# Reshaping a minibinder against a TonB C-terminal domain

The starting design was an 85-residue minibinder, modelled against a TonB C-terminal domain-containing protein from Accumulibacter sp.

Target sequence: MADEPDILDGYLPTNELTVPPTPESPIVILPPEHPDWMQFKGHVTLVLYIGESGVIDKIHPENSNLPASIEKLAIDTFQNARMRAGERNGQPRKAKMKILVEFEAL

Starting binder: QHIIEITINPLSPNGESLRIGRAIIRFDKNGNIIKATILESKYRDKDGNIKTEPEKPRIAYFKNEKDADDPSYPRFKDDGDFIIQ

In silico complex, binder last:
């Protein structure tokens, strides 16, 4: 019962939307110069809570196996992103959506 | 040298699948970034049209920053943000 704060009520999951939220500009995760990046393999799922204006109100990481600094980089990349709001039947709606971020060694 | 690919994908799209981004980062053996290349970034513009940038891989970071002034490359800002043209 403590997993979702009351302030996040009214964010619809994407399967209840006719149009999901989408980025309004390119989103790219590129780290600053950082010597510990070479060891990064893993993933994090970011739960984005997106308001009716497209502003991301909150980002909650889940299922992360990344070091904290890399997880923070993923979160910060989305923190200032602009999204096109989700819609239901032509009306903007508050939405929550999950984004998988993966770091794979080649 | 080590090469990492970063991908950003929605987990549960409603009728449209829109991969948000894909990039490759190359590190030297000391963990310094040698090169960062943007392979794909997708978004929906104000008119609702899907845009895919770049049309071909674009170098976003070199260890030697003189190539970062090329107008065909995105630029890093001091705070780690960058702009795709």
């Amino acid at each position: 019962m403590a997993d979702e704060p009351d302030i996040l009520d009214g964010y619809l999951p994407t399967n209840e939307l006719t149009v999901p939220p989408t980025p309004e500009s390119p989103i790219v995760i590129l780290p600053p110069e950082h010597p510990d990046w070479m060891q990064f393999k893993g993933h994090v799922t970011l739960v984005l809570y997106i308001g009716e204006s497209g502003v991301i109100d909150k980002i909650h990481p889940e299922n992360s196996n990344l070091p904290a600094s890399i997880e923070k980089l993923a979160i910060d990349t989305f923190q200032n992103a602009r999204m096109r709001a989700g819609e239901r039947n032509g009306q903007p709606r508050k939405a929550k959506m999950k984004i998988l971020v993966e770091f794979e060694a080649l | 040298q080590h090469i990492i690919e970063i991908t950003i994908n929605p987990l549960s799209p409603n009728g449209e699948s829109l991969r948000i981004g894909r990039a490759i980062i190359r590190f030297d053996k000391n963990g310094n970034i040698i090169k960062a290349t943007i392979l794909e970034s997708k978004y929906r513009d104000k008119d609702g049209n899907i845009k895919t940038e770049p049309e071909k891989p674009r170098i976003a970071y070199f260890k030697n920053e003189k190539d970062a002034d090329d107008p065909s490359y995105p630029r890093f800002k001091d705070d780690g943000d960058f702009i795709i043209q």

Every structure and every effect on binding described here was predicted by computer, and none was measured.

The binder's first strand lay along target residues K98 to L106, joined to them by backbone hydrogen bonds. Binder I4, I6 and I8 rested on a hydrophobic surface that included target I29, F40, F78 and F103. The second and third strands covered the target's proline-rich loop, from T22 to P31, and the third also reached target R84.

Each trial made one or two swaps in the incumbent, the best design up to that point, and was compared with it.

## The periphery and the first strand

Trial 1 made the swap D69K in a binder loop, where the aspartate had no stable contact with the target. Predicted affinity rose, and the variant became the incumbent. The lysine made no stable contact either. The target carries a net negative charge, so a more positive binder may have suited it, but no local interaction explained the gain.

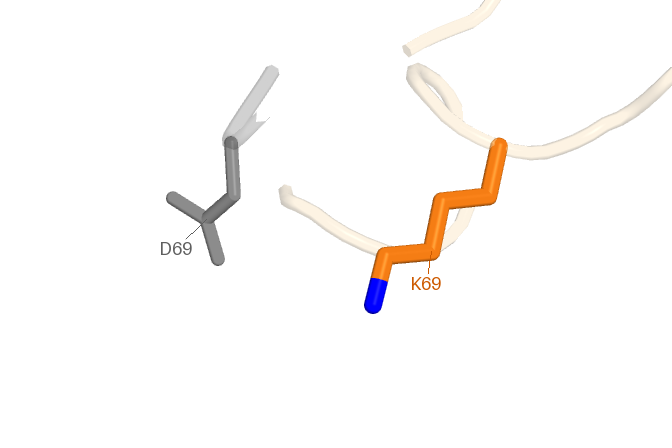
D69K with the old binder laid onto the new pose, the old side chain gray and the new one orange; target residues, blue in the close-ups, are too distant to be drawn here. Each close-up shows one of several predicted models, with close polar atoms joined by dashes; the text follows the consensus of the predictions, so the two can differ.

Trial 2 combined E5K and R58Q. Binder E5 shared a backbone hydrogen bond with the like-charged target E104 and lay against target L106, while R58 was off the interface. The pair was inferior by the score and was dropped. K5 kept the backbone bond and the packing but formed no salt bridge, and Q58 stayed out of contact. Neither removing the like-charge pairing nor some added packing on target M38 and Q39 was enough, and the loss could not be assigned to either swap.

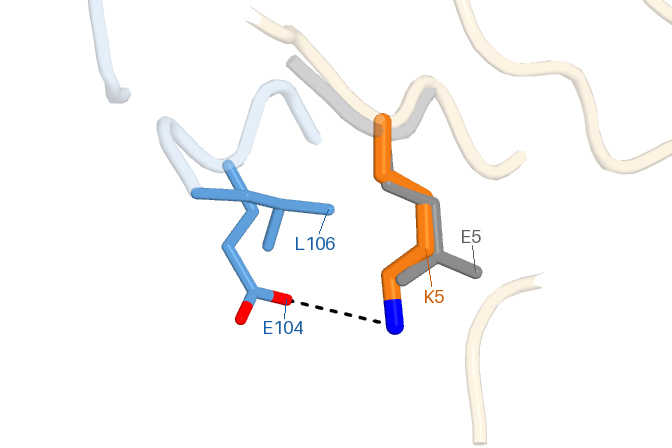
E5K beside target E104 and L106.

## The third strand and the proline-rich loop

Trial 3 tested R44D. Binder R44 made a backbone hydrogen bond with target P23 and rested against target R84, despite their shared positive charge. Predicted affinity fell sharply, and the arginine stayed. The variant could not be placed reliably on the target, so there were no new contacts to read. An opposite charge looks attractive next to R84, but aspartate is short and a poor strand former, which may have mattered more.

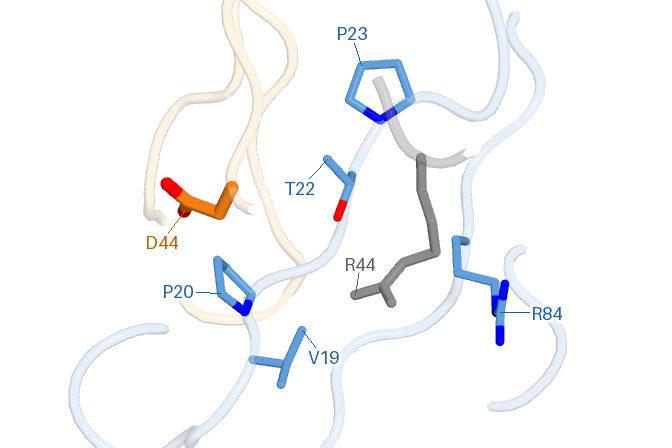
R44D overlaid on the incumbent's pose, near target T22, P23 and R84.

In trial 4, R44F put an aromatic ring in place of the same arginine. This variant was inferior by the score and was set aside. F44 preserved the backbone bond to target P23 and leaned on target T22, but no longer touched R84. That lost contact may have been worth more than relief from the charge repulsion.

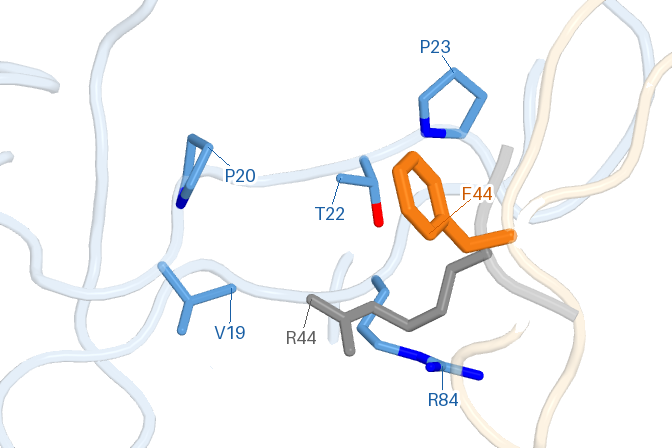
R44F among target V19, P20, T22, P23 and R84.

Trial 5 moved next door with Y43R, replacing a tyrosine that lay across target P23, E24 and S25. A large fall in predicted affinity followed, and the swap was discarded. R43 only grazed target T22 and P23, and binder I4 lost its contact with target A105. A flexible, charged chain apparently could not stand in for a flat ring against this loop, even with the acidic E24 nearby.

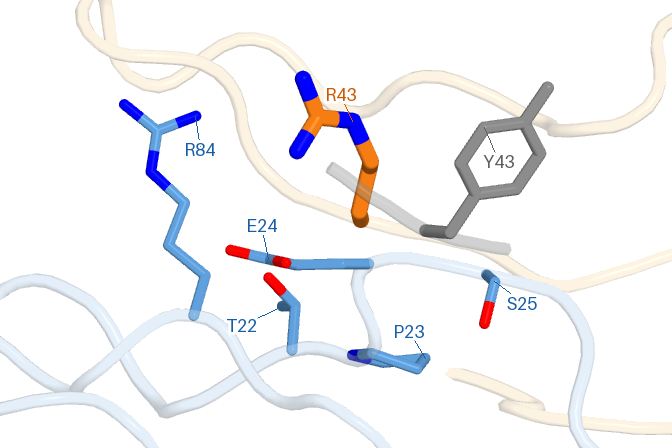
Y43R with target T22, P23, E24, S25 and R84.

Trial 6 replaced that tyrosine with a smaller, neutral residue through Y43N. By the score it was far inferior, so the incumbent stood. No dependable bound arrangement emerged. Together, the two replacements suggested that the tyrosine's broad aromatic surface was what this site needed.

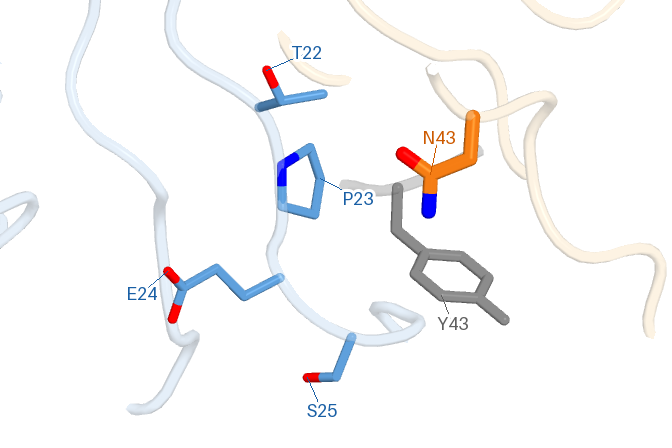
Y43N overlaid on the incumbent's pose, beside target T22, P23, E24 and S25.

## The first strand and the loop beyond it

Trial 7 introduced P13L in the loop after the binder's first strand, where the proline touched target N15. Predicted affinity fell steeply, and the proline was retained. The leucine variant had no well-defined position on the target. Proline restricts backbone rotation, so it may have been holding the loop in shape as well as supplying a small contact.

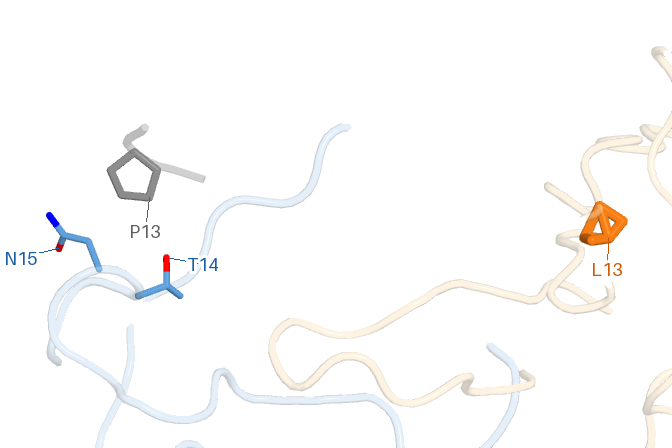
P13L overlaid on the incumbent's pose, near target T14 and N15.

Trial 8 paired I3L with P10A. Binder I3 met target L106 through both packing and a backbone hydrogen bond, and P10 rested on target M97. The double variant proved superior by the score and took over as incumbent. L3 kept both interactions, whereas A10 only brushed target M97, K98 and I99. Elsewhere, binder R44 gained packing on target T22, and L11 lost its packing on target K98. Removing a proline may have let the strand settle better, but neither swap was tested alone.

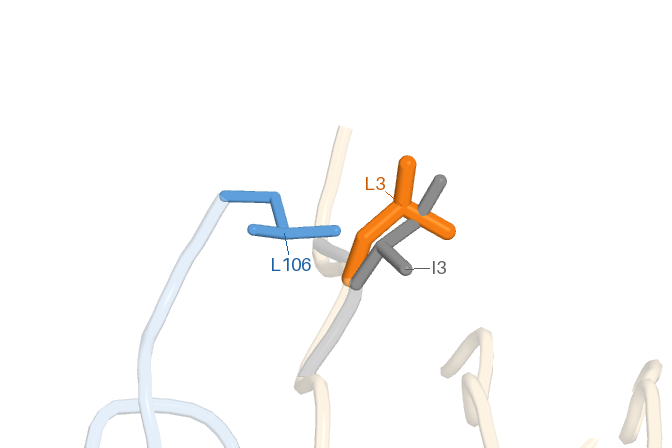
I3L against target L106.

## Around target R84 and the outer loops

Trial 9 brought together N30R and D45E. Binder N30 skimmed target P35, and D45 had a hydrogen bond to target R84 involving the backbone. Predicted affinity held about level, and neither swap was kept. R30 made only glancing contact with target P35 and M38, while E45 gave up the hydrogen bond and hardly reached R84. That bond seemed dispensable, unless the other swap masked its loss.

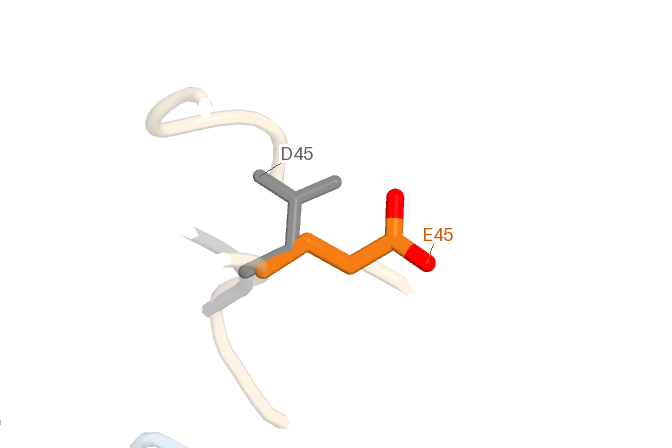
D45E, with no target residue near enough to be drawn.

Trial 10 combined R44H and A68R. Binder R44 now lay against target T22 and R84 and was still bonded to the backbone of P23; A68 had no lasting target contact. The score was essentially unchanged, leaving the incumbent in place. H44 kept those contacts and added a hydrogen bond to T22, although binder D45 lost its bond to R84. R68 stayed clear of the target. Unlike phenylalanine, histidine still touched R84, which may explain why it was tolerated in this pair.

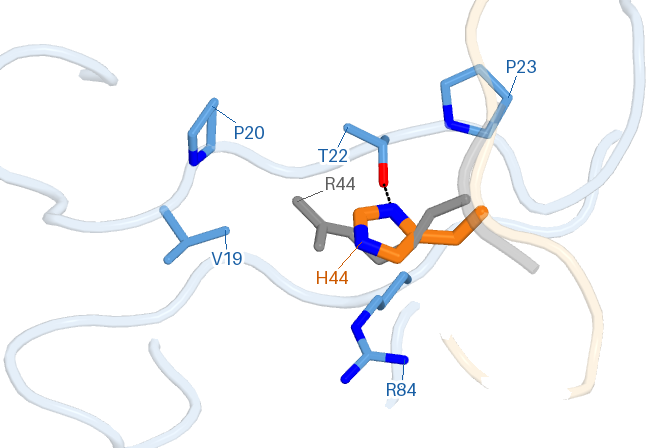
R44H among target V19, P20, T22, P23 and R84.

In trial 11, E65G removed a loop glutamate that had no persistent contact with the target. The variant was superior by the score and was carried forward. Glycine added no contact. As with D69K, a negative charge had gone from a binder facing an acidic target, though a change in loop conformation was also a possible cause.

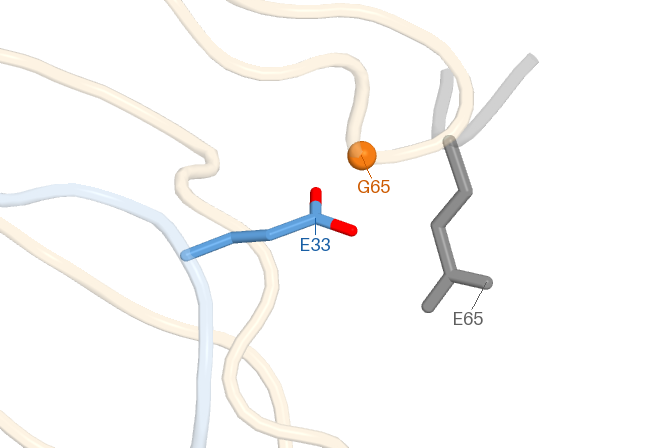
E65G with the old binder laid onto the new pose, near target E33.

## The first two strands and their surroundings

Trial 12 tested A23L on the second strand, where the alanine did not engage the target. Predicted affinity scarcely moved, and the alanine remained. L23 just reached target V28 and I29, probably too lightly to bury much hydrophobic surface.

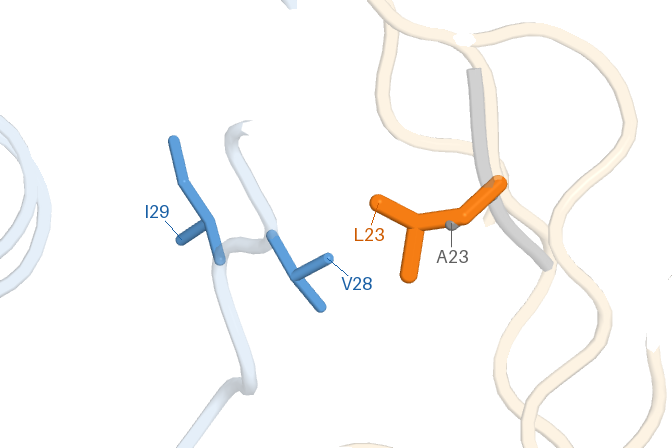
A23L near target V28 and I29.

Trial 13 made N9I at a position hydrogen-bonded through its backbone to target L100. The variant roughly tied with the incumbent by the score and was not adopted. I9 kept the bond and added packing on L100. The backbone pairing, available to either residue, seemed to matter more than the side chain.

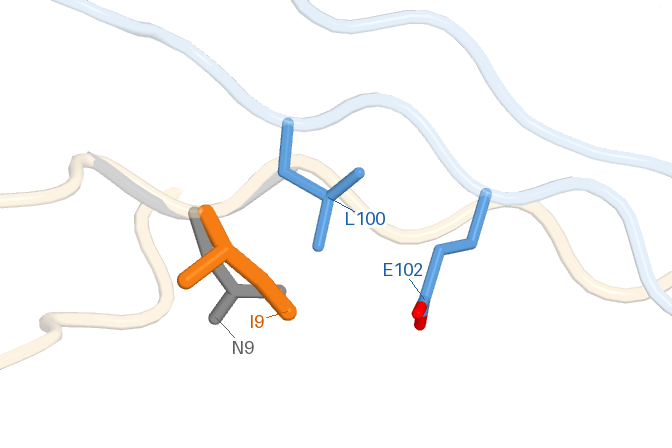
N9I beside target L100 and E102.

Trial 14 joined E5R with L11I. Binder E5 paired with the backbone of target E104 and touched target L106; L11 paired with target K98 and touched target L100. There was no clear change in predicted affinity, so both swaps were left behind. All those contacts survived, and R5 also packed on E104 and formed a salt bridge with it. Exposed salt bridges often yield little because water competes for both charges. Like lysine earlier, a positive residue here brought no net gain, though each came with a second swap.

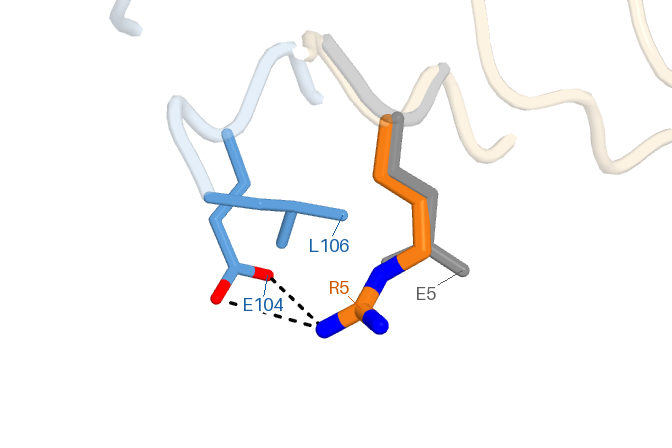
E5R beside target E104 and L106.

Trial 15 combined I25L and K29E. Binder I25 rested on target P31, and K29 grazed target M38. Predicted affinity rose, making this the new incumbent. L25 kept P31 and also reached target F40, while E29 had no stable contact. Nearby, binder H2 shifted from target M38 to W37 and I33 gained target P35, while F27 lost target P31 and G31 lost a backbone bond to target H34. Leucine's different branching may have fitted the hydrophobic patch better, but its share was not isolated. The pair also made the binder more negative, so net charge was no general guide.

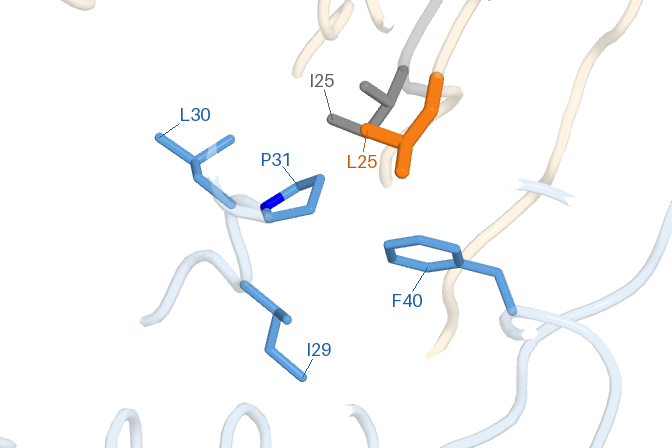
I25L among target I29, L30, P31 and F40.

Trial 16 tested N32G, replacing a loop asparagine with no regular target contact. Predicted affinity stayed much the same, and the swap was not kept. G32 made only faint contact with target P35, apparently too little to matter.

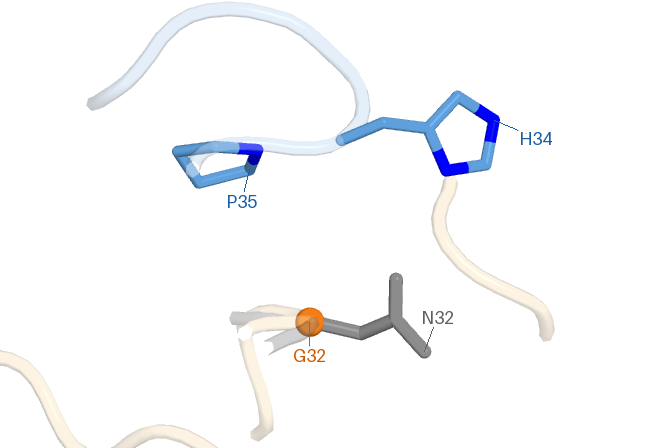
N32G near target H34 and P35.

## The whole interface

The best design overall came from trial 15 and carried I3L, P10A, I25L, K29E, E65G and D69K. It was far superior to the start by the score, with a confidently predicted interface.

Final binder: QHLIEITINALSPNGESLRIGRAILRFDENGNIIKATILESKYRDKDGNIKTEPEKPRIAYFKNGKDAKDPSYPRFKDDGDFIIQ

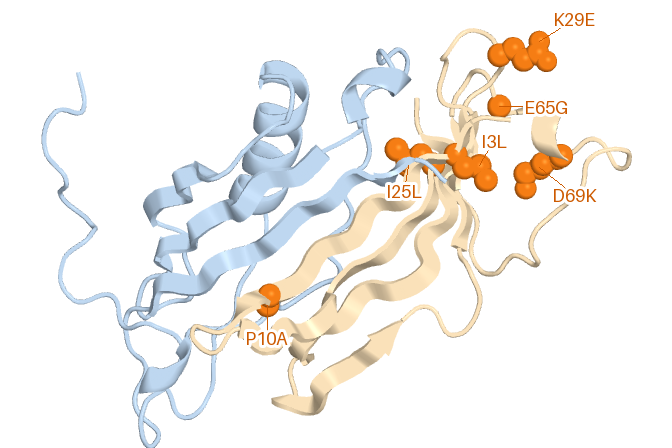
The final complex, with the target pale blue, the binder pale orange and side chains that differ from the start as orange spheres.

The predictions favored a binder whose first strand paired with target K98 to L106 through the backbones of positions 3, 5, 7, 9 and 11. Binder I4, I6 and I8, which were never varied, supplied hydrophobic packing on target I29, F40, F78 and F103. Leucine at binder position 25 extended that cover across target P31 and F40, and leucine at 3 and alanine at 10 were favored as a pair.

Along the proline-rich loop, the predictions called for tyrosine's ring at binder position 43 and a polar side chain able to reach target R84 at 44, either arginine or possibly histidine. They also favored proline at 13 and, away from direct contact, glycine at 65 and lysine at 69 over acidic residues.

The swaps to avoid, by these predictions, were arginine or asparagine at 43, aspartate or phenylalanine at 44, and leucine at 13. Extra hydrophobic contact at 9 or 23 and charge matching opposite target E104 brought no clear predicted benefit.